Minibinder design against a transcriptional regulator

Target, a transcriptional regulator (possibly one domain of it): MAQTKPLTKAEEEIMQALWQQGKAFIKDIVDTMPEPKPHYNTVSTIIKILCDKGFVGFETFGKANRYYPLVEKEAYTKKTMNQFVKKYFGGSFANMLSFFAQEKDISIQELENVLKEMRSANDKKAKK

Starting binder: STMMKKATAALILVPVIAAGNDPNADKKKAKKKAHRQIDGHRRAGGISDEFLDNMDRIVDLILN

This is the structural model for those sequences.
């Protein structure tokens, strides 16, 4: 579970709905999803996949199930971000992004200027 | 184009991370802006769709 592959876009959208609501029936999940809303049966199919992957649990109320997340949003988001940055940029870029995110004193303009200068320094020569 | 991917990711994701950490930020506006920037890069070419898809996912995870 902790070492699982990233979810598909559709799976993540359903997890986003569950994280927002906590516990939900499929109808409630569909209602919170962005337009265009998926069909009920589509959400039901993907929820089953998420249960199999260990991301979603459920409790039964009569003939319907109420679903809830087993993986916290913050933990999933942090892991996904770290995996992306590690895959494409290595640890030093991840540290820089984390630093800027935690240092809210640094203006967006200042940050853009720093990144622009890093691009120039690495490219050395202007394109000719 | 590795440097272009790093610059693109930083310019788009840093404001997204900042908005996600700010309880007063207009996250819906920040999310829309970030997706428009990514879409612009997708149409222009030069950066793989896989990389840009991962950026879209990160934006949604942070700002939804």
């Amino acid at each position: 579970m902790a070492q699982t592959k990233p979810l598909t876009k559709a799976e993540e959208e359903i997890m986003q709905a569950l994280w927002q609501q906590g516990k939900a029936f499929i109808k409630d999940i569909v209602d919170t999803m962005p337009e265009p809303k998926p069909h009920y049966n589509t959400v039901s199919t993907i929820i089953k996949i998420l249960c199999d992957k260990g991301f979603v649990g459920f409790e039964t109320f009569g003939k319907a199930n109420r679903y809830y997340p087993l993986v916290e949003k913050e933990a999933y988001t942090k892991k996904t971000m770290n995996q992306f940055v590690k895959k494409y940029f290595g640890g030093s870029f991840a540290n820089m992004l984390s630093f800027f995110a935690q240092e809210k004193d640094i203006s967006i303009q200042e940050l853009e200027n720093v990144l622009k200068e890093m691009r120039s320094a690495n490219d050395k020569k202007a394109k000719k | 184009s590795t440097m272009m991917k790093k610059a693109t990711a930083a310019l788009i994701l840093v404001p997204v991370i900042a908005a996600g950490n700010d309880p007063n930020a207009d996250k819906k506006k920040a999310k829309k802006k970030a997706h428009r920037q990514i879409d612009g890069h997708r149409r222009a070419g030069g950066i793989s769709d896989e990389f840009l898809d991962n950026m879209d996912r990160i934006v949604d995870l942070i700002l939804n």

None of these binders was made or assayed, and all structures and binding effects are computed predictions.

Round 1. Binder leucine 61 was changed to phenylalanine. The leucine, on helix 3, had nestled among the target's Trp19, Tyr76, Thr77 and Thr80. Against the baseline (the best design so far, here the starting one), predicted binding was far weaker, and the swap was dropped. No reliable bound structure emerged, possibly because a rigid ring was too bulky for this pocket.

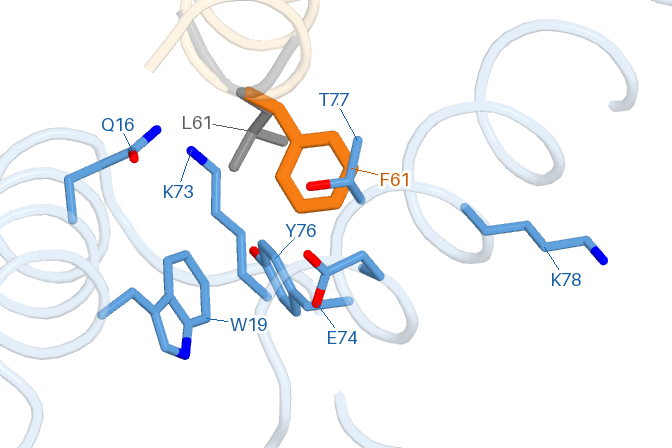
Leucine 61 to phenylalanine, overlaid on the earlier pose near target Trp19, Tyr76 and Thr77, with the old side chain gray, the new one orange and target residues blue. In every panel, a dashed line is a polar contact in that particular model; the description keeps to bonds found in a majority of the models.

Round 2. The swaps were alanine 18 to serine, aspartate 22 to phenylalanine and isoleucine 58 to alanine. Ala18 had grazed target Ile108, loop residue Asp22 had no lasting partner, and Ile58 had rested on target Met81 and Phe84. Introducing them sharply lowered predicted binding, so the baseline stood. The binder could not be placed reliably. Lost hydrophobic bulk at 58 was one plausible cause among three.

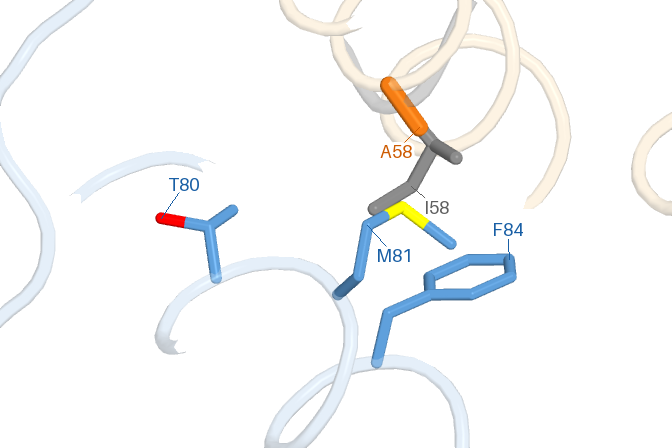
Isoleucine 58 to alanine, beside target Thr80, Met81 and Phe84.

Round 3. Alanine 18, on helix 1 and only brushing target Ile108, became phenylalanine. This rendered the binder stickier in the prediction, and it became the baseline. The ring reached the target's Leu111, Leu115 and Met118, probably covering a greasy surface that a methyl group could not. The binder also shifted, bringing its Lys6, Ala7 and Ala9 against target Phe99, Glu103 and Phe84, respectively, at the cost of some other helix 1 contacts.

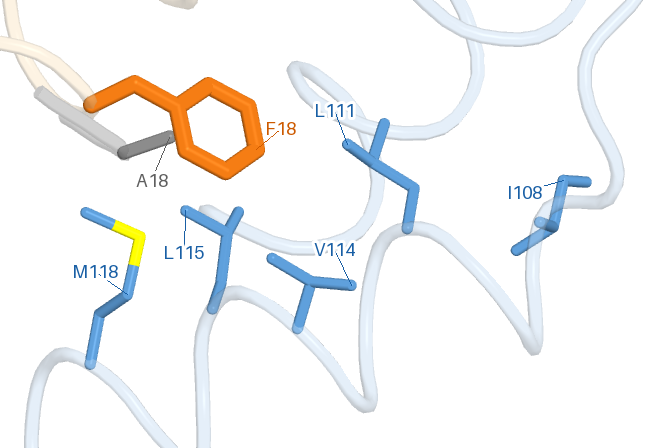
Alanine 18 to phenylalanine, with target Ile108, Leu111, Leu115 and Met118.

Round 4. Alanine 10 went to glutamate. The helix 1 alanine had lain against target Met96, Phe99 and Phe100. The swap was expected to weaken binding greatly and was not kept. Glu10 lay instead by target Phe93 and Met118, and the binder moved, undoing the contacts its Lys6, Ala7 and Ala9 had just gained. A longer, charged side chain probably fitted poorly on this nonpolar face.

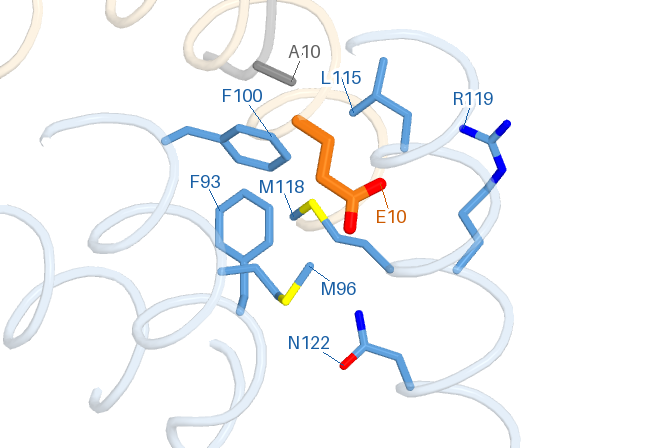
Alanine 10 to glutamate, with target Phe93, Met96, Phe100 and Met118.

Round 5. Isoleucine 17, which touched target Met81 and Phe93 from helix 1, became phenylalanine. With it installed, the design was a roughly equivalent binder by prediction, and the baseline stayed. The ring kept Phe93 but lost Met81, so in this setting its extra size apparently bought nothing.

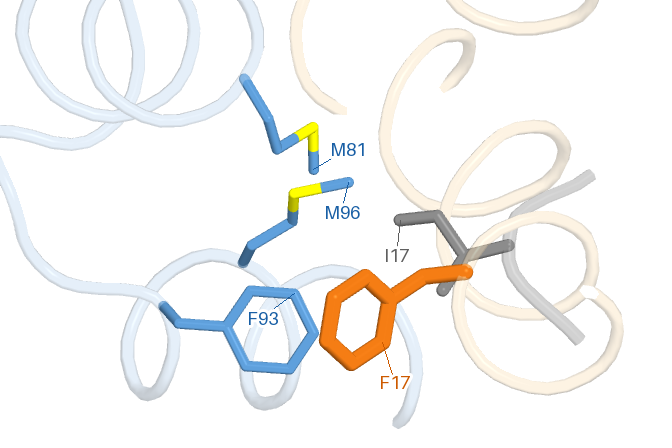
Isoleucine 17 to phenylalanine, near target Met81, Phe93 and Met96.

Round 6. Alanine 7 went to isoleucine, alanine 10 to valine and arginine 57 to phenylalanine. On the target, Ala7 had touched Glu103, Ala10 had touched Met96, Phe99 and Phe100, and Arg57 had formed a salt bridge with Glu12. Compared with the baseline, modelled binding was much weaker, and the set was discarded. No dependable complex was found. Crowding along helix 1 or the loss of the charge pair could have been responsible.

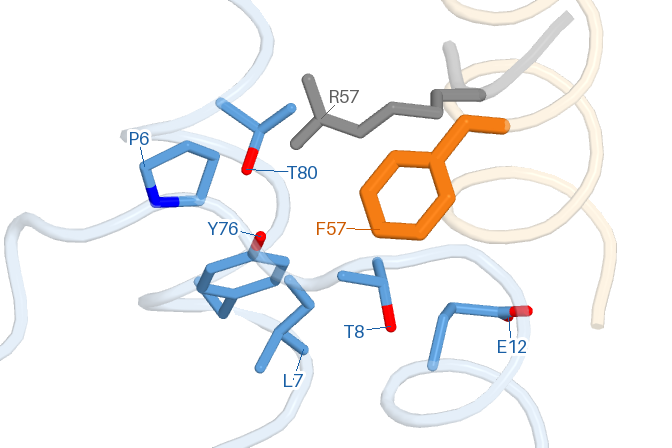
Arginine 57 to phenylalanine, near target Leu7, Glu12 and Thr80.

Round 7. The swaps were alanine 9 to leucine, arginine 57 to glutamate and leucine 61 to alanine. Ala9 had met target Phe84 and Phe89, Arg57 had paired with target Glu12, and Leu61 had occupied the target's Trp19 pocket. Introducing them lowered computed binding steeply, and none was retained. The binding geometry became uncertain. Glu57 would have faced a like charge and Ala61 would have underfilled the pocket, though neither was tried alone.

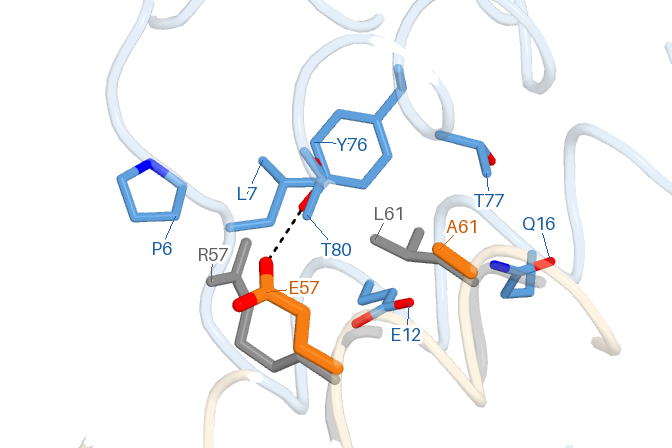
Leucine 61 to alanine and arginine 57 to glutamate, with target Glu12, Tyr76, Thr77 and Thr80.

Round 8. Leucine 61 to phenylalanine came up again, now alongside Phe18. The leucine still contacted target Trp19, Tyr76, Thr77 and Thr80. The swap left the binder far less sticky in the model and was set aside. Once more there was no credible placement, suggesting that the pocket's dislike of the ring held in both backgrounds.

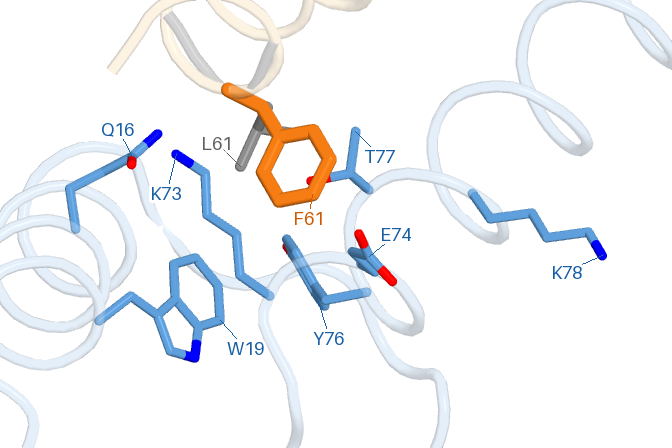
Leucine 61 to phenylalanine, overlaid on the earlier pose near target Trp19, Tyr76 and Thr77.

Round 9. Leucine 11 became isoleucine, phenylalanine 51 tyrosine and isoleucine 58 proline. Their target partners had been Glu103 and Lys104 for Leu11, Phe84 and Tyr88 for Phe51, and Met81 and Phe84 for Ile58. The trio was expected to weaken binding severely, leaving the baseline unchanged. No trustworthy complex resulted. Proline lacks the backbone hydrogen that a helix relies on, which made it a likely but unproven culprit.

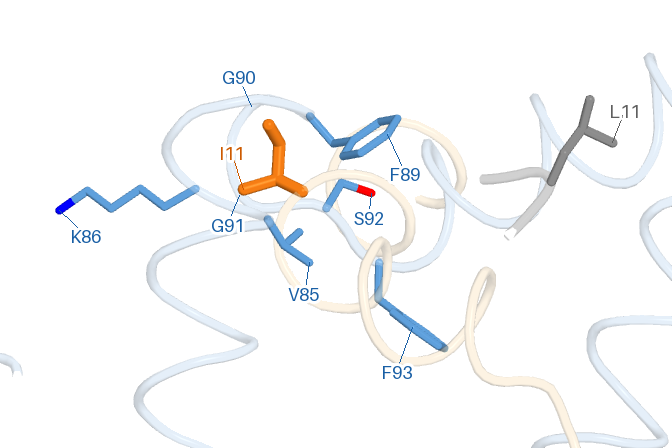
Leucine 11 to isoleucine, overlaid on the earlier pose near target Val85, Phe89 and Phe93.

Round 10. Valine 14 went to isoleucine, aspartate 60 to glutamate and leucine 61 to alanine. Val14 had touched target Met96, Leu97 and Phe100, the backbone of Asp60 had hydrogen-bonded to target Gln16, and Leu61 had sat in the target's Trp19 pocket. With these installed, the design was a far inferior binder by prediction and went no further. Its position on the target was unresolved. The first two swaps were conservative, so suspicion fell on the truncation at 61.

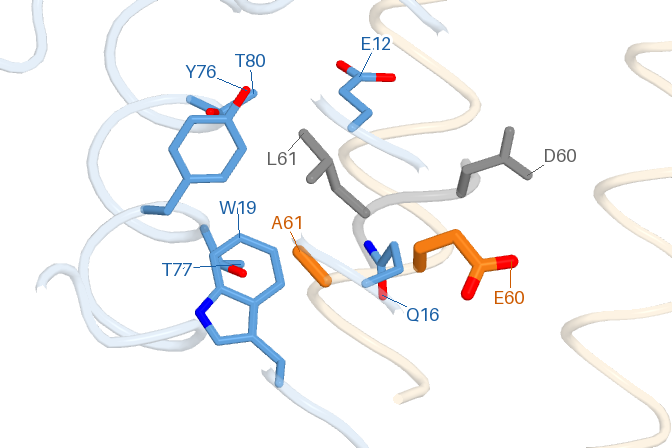
Leucine 61 to alanine and aspartate 60 to glutamate, with target Gln16, Trp19, Tyr76 and Thr77.

Round 11. Proline 15 became phenylalanine and isoleucine 58 became valine. Pro15 had leaned on target Phe100, and Ile58 on target Met81 and Phe84. Relative to the baseline, predicted binding was weaker, and both were dropped. In a shifted complex, Phe15 met target Met118, while Val58 held Met81 but no longer reached Phe84. Either the shorter side chain or a repositioned helix 1 may have loosened the fit.

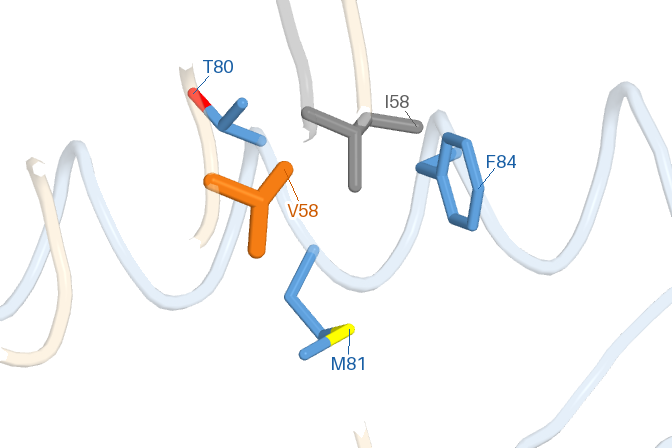
Isoleucine 58 to valine, beside target Thr80, Met81 and Phe84.

Round 12. The swaps were phenylalanine 18 to aspartate, asparagine 54 to methionine and aspartate 60 to histidine. On the target, Phe18 had covered Leu111, Leu115 and Met118, Asn54 had touched Phe84, and Asp60 had bonded through its backbone to Gln16. Introducing them greatly lowered modelled binding, so the baseline held. Met54 and His60 preserved those contacts, but the binder moved and Asp18 formed a salt bridge with target Lys104. That pairing was probably poor compensation for the lost hydrophobic packing.

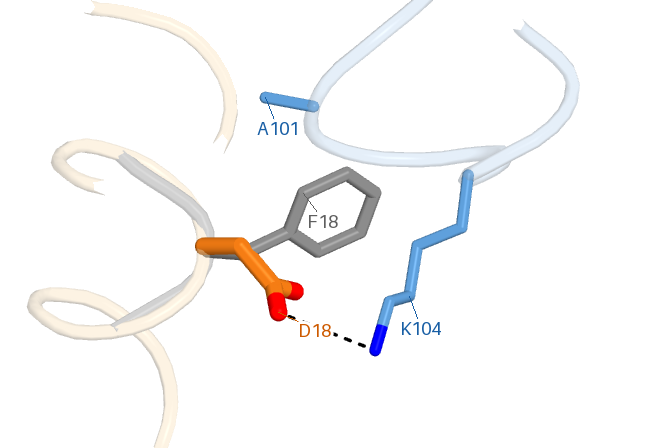
Phenylalanine 18 to aspartate, with the old binder overlaid on the new pose near target Ala101 and Lys104.

Round 13. Asparagine 21 went to tyrosine, phenylalanine 51 to isoleucine and isoleucine 58 to tryptophan. Asn21 had touched target Met118, while Phe51 and Ile58 had shared target Phe84 and reached its neighbors Tyr88 and Met81, respectively. The swaps made the binder much less sticky in the prediction and were rejected. No convincing bound arrangement appeared. Tryptophan may have overfilled the space at 58, but the three effects could not be separated.

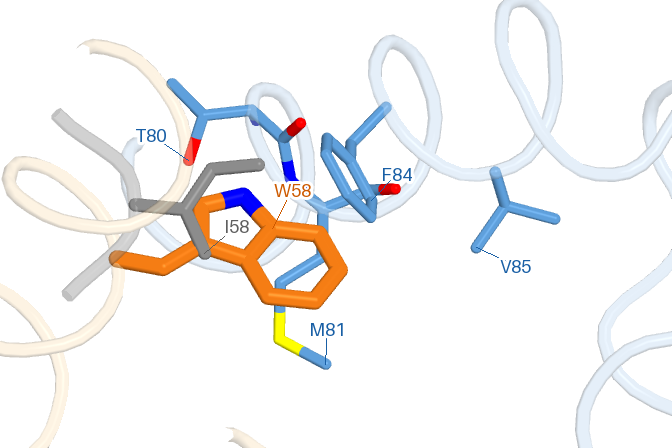
Isoleucine 58 to tryptophan, with target Met81, Phe84 and Val85.

Round 14. Alanine 9 became proline, proline 15 aspartate and phenylalanine 18 tyrosine. Their target partners had been Phe84 and Phe89 for Ala9, Phe100 for Pro15, and Leu111, Leu115 and Met118 for Phe18. The combination was expected to weaken binding substantially and was not adopted. The binder shifted, and neither Pro9 nor Asp15 kept a stable contact. Tyr18 touched target Val114 and hydrogen-bonded to the backbone of target Glu110. Helix 1 had seemingly lost much of its nonpolar grip.

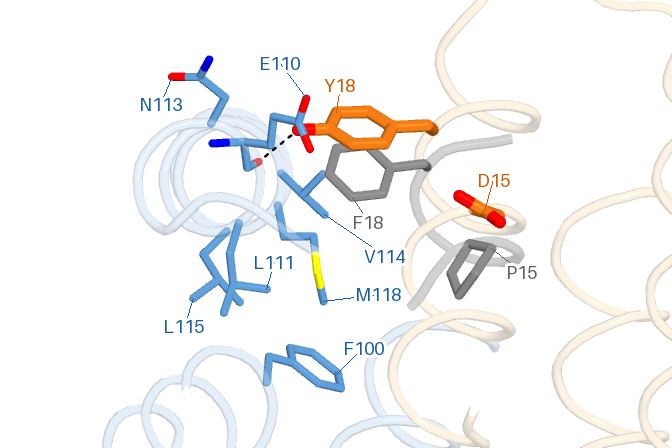
Phenylalanine 18 to tyrosine and proline 15 to aspartate, with target Phe100, Glu110 and Val114.

Round 15. Methionine 3, which skimmed target Phe99 from the start of helix 1, became leucine. With it installed, the design was an inferior binder by prediction, and methionine was kept. Leu3 found no steady partner, and a shift drew binder Ala7 and Leu11 off target Glu103 and binder Ala10 off target Phe99. The faint original contact did little to explain this.

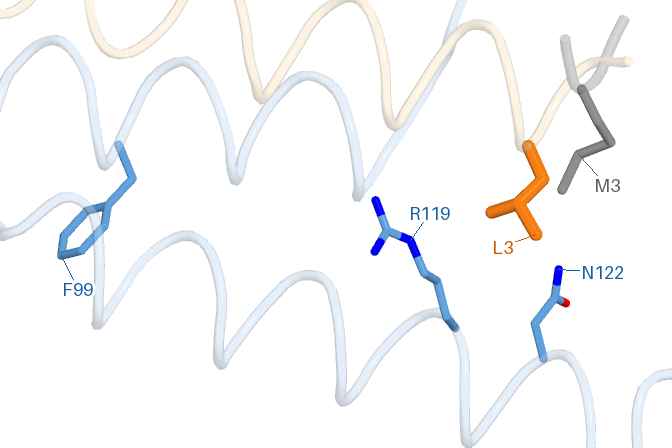
Methionine 3 to leucine, with target Phe99, Arg119 and Asn122.

Round 16. The swaps were leucine 11 to histidine, valine 14 to isoleucine and asparagine 54 to serine. On the target, Leu11 had touched Glu103 and Lys104, Val14 had touched Met96, Leu97 and Phe100, and Asn54 had touched Phe84. Against the baseline, computed binding was stronger, and all three were carried forward. His11 only grazed target Phe100 and Lys104, Ile14 and Ser54 kept the old partners, and binder Arg57 gained a hydrogen bond to the backbone of target Leu7. Isoleucine may have filled its site more snugly, but it also featured in round 10, and no single swap could be credited.

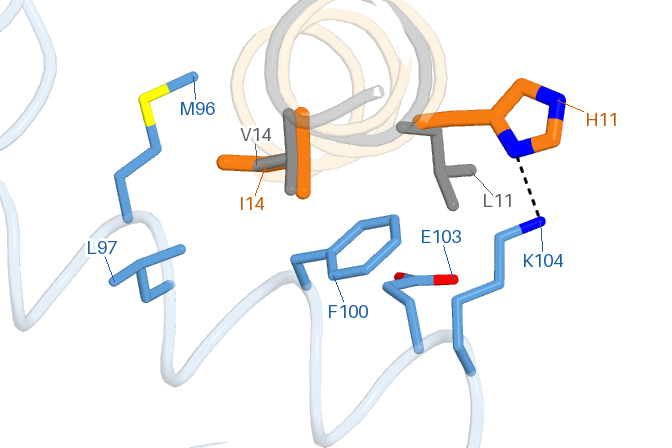
Valine 14 to isoleucine and leucine 11 to histidine, with target Met96, Leu97, Phe100 and Lys104.

Round 17. Alanine 10, now resting on target Phe99 and Phe100, went to leucine. Introducing it lowered predicted binding, and the alanine stayed. Leu10 touched target Met96, which binder Leu13 and Ile14 lost, while binder Pro15 came off target Phe100. Since a nonpolar replacement also fell short, this position probably needed a small side chain to let the helix sit close.

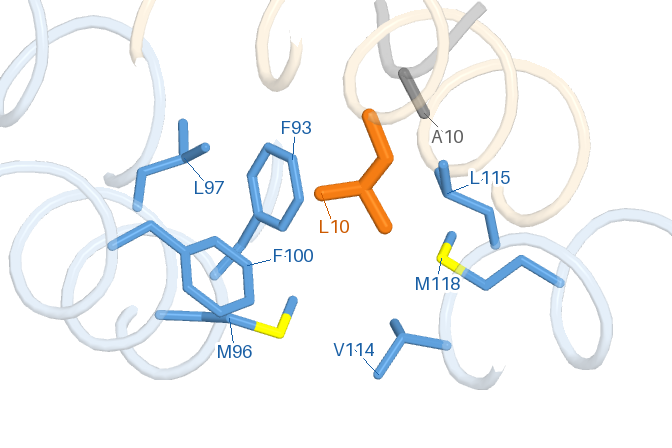
Alanine 10 to leucine, with target Met96, Leu97 and Phe100.

Round 18. Lysine 6 became arginine and isoleucine 17 became phenylalanine. Lys6 had lain along target Phe89 and Phe99, and Ile17 against target Phe93 and Met118. The pair rendered the binder stickier in the model and became the baseline. Arg6 kept both rings and added a hydrogen bond to the backbone of target Tyr88. Phe17 now spanned target Met81, Phe100 and Leu115, a broader footprint than in round 5. Either could have helped.

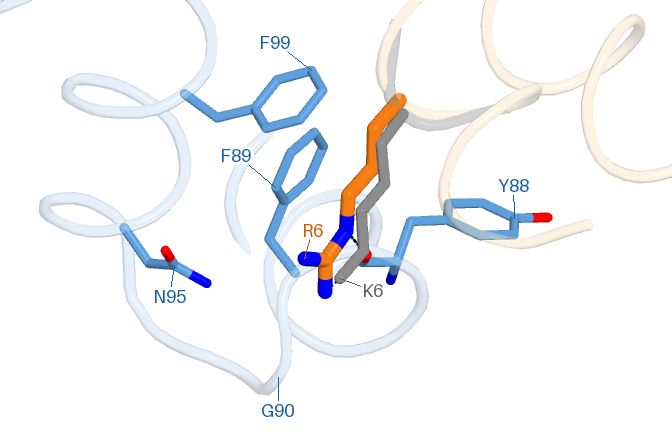
Lysine 6 to arginine, with target Tyr88, Phe89 and Phe99.

Round 19. Phenylalanine 17, lying on target Met81, Phe100 and Leu115, went back to isoleucine. The reversal was expected to weaken binding and was not kept. Ile17 touched only target Met81 and Phe93. This isolated a benefit of the ring, which apparently depended on swaps acquired since its neutral showing in round 5.

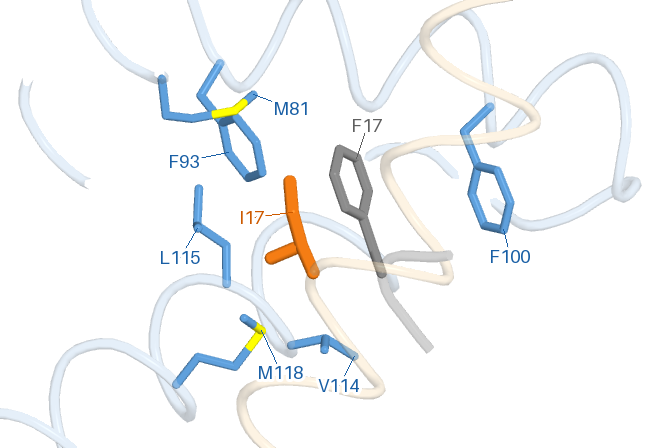
Phenylalanine 17 to isoleucine, with target Met81, Phe93, Phe100 and Leu115.

The best design was that of round 18, carrying Arg6, His11, Ile14, Phe17, Phe18 and Ser54. It had a confidently modelled interface and was predicted to bind far better than the starting binder.

Final binder: STMMKRATAAHILIPVFFAGNDPNADKKKAKKKAHRQIDGHRRAGGISDEFLDSMDRIVDLILN

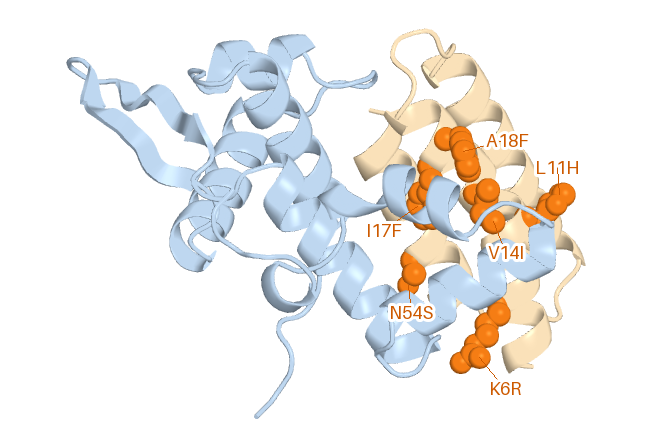
The final complex, with the target pale blue, the binder pale orange and side chains differing from the start as orange spheres.

Overall, the predictions favored two helices covering a largely hydrophobic target surface. On helix 1, they favored phenylalanine at binder positions 17 and 18, each supported by a single swap, though 17 paid off only in the later background. In the final complex, Phe17 met target Met81, Phe100 and Leu115, while Phe18 had moved to target Ile106, Glu110 and Val114. Position 10 did best as a small alanine against target Phe100. Isoleucine at 14 and arginine at 6 were favored only in company with other swaps.

On helix 3, the predictions favored keeping leucine at 61 in the target's Trp19 pocket, isoleucine at 58 and phenylalanine at 51 around target Phe84, and arginine at 57 opposite target Glu12. Of these, only 61 was varied alone. The clearest things to avoid were phenylalanine at 61, larger or charged residues at 10, and leucine at 3. Combined swaps also argued, less firmly, against shrinking 61, resizing 58, polar groups at 18 and new prolines within either helix.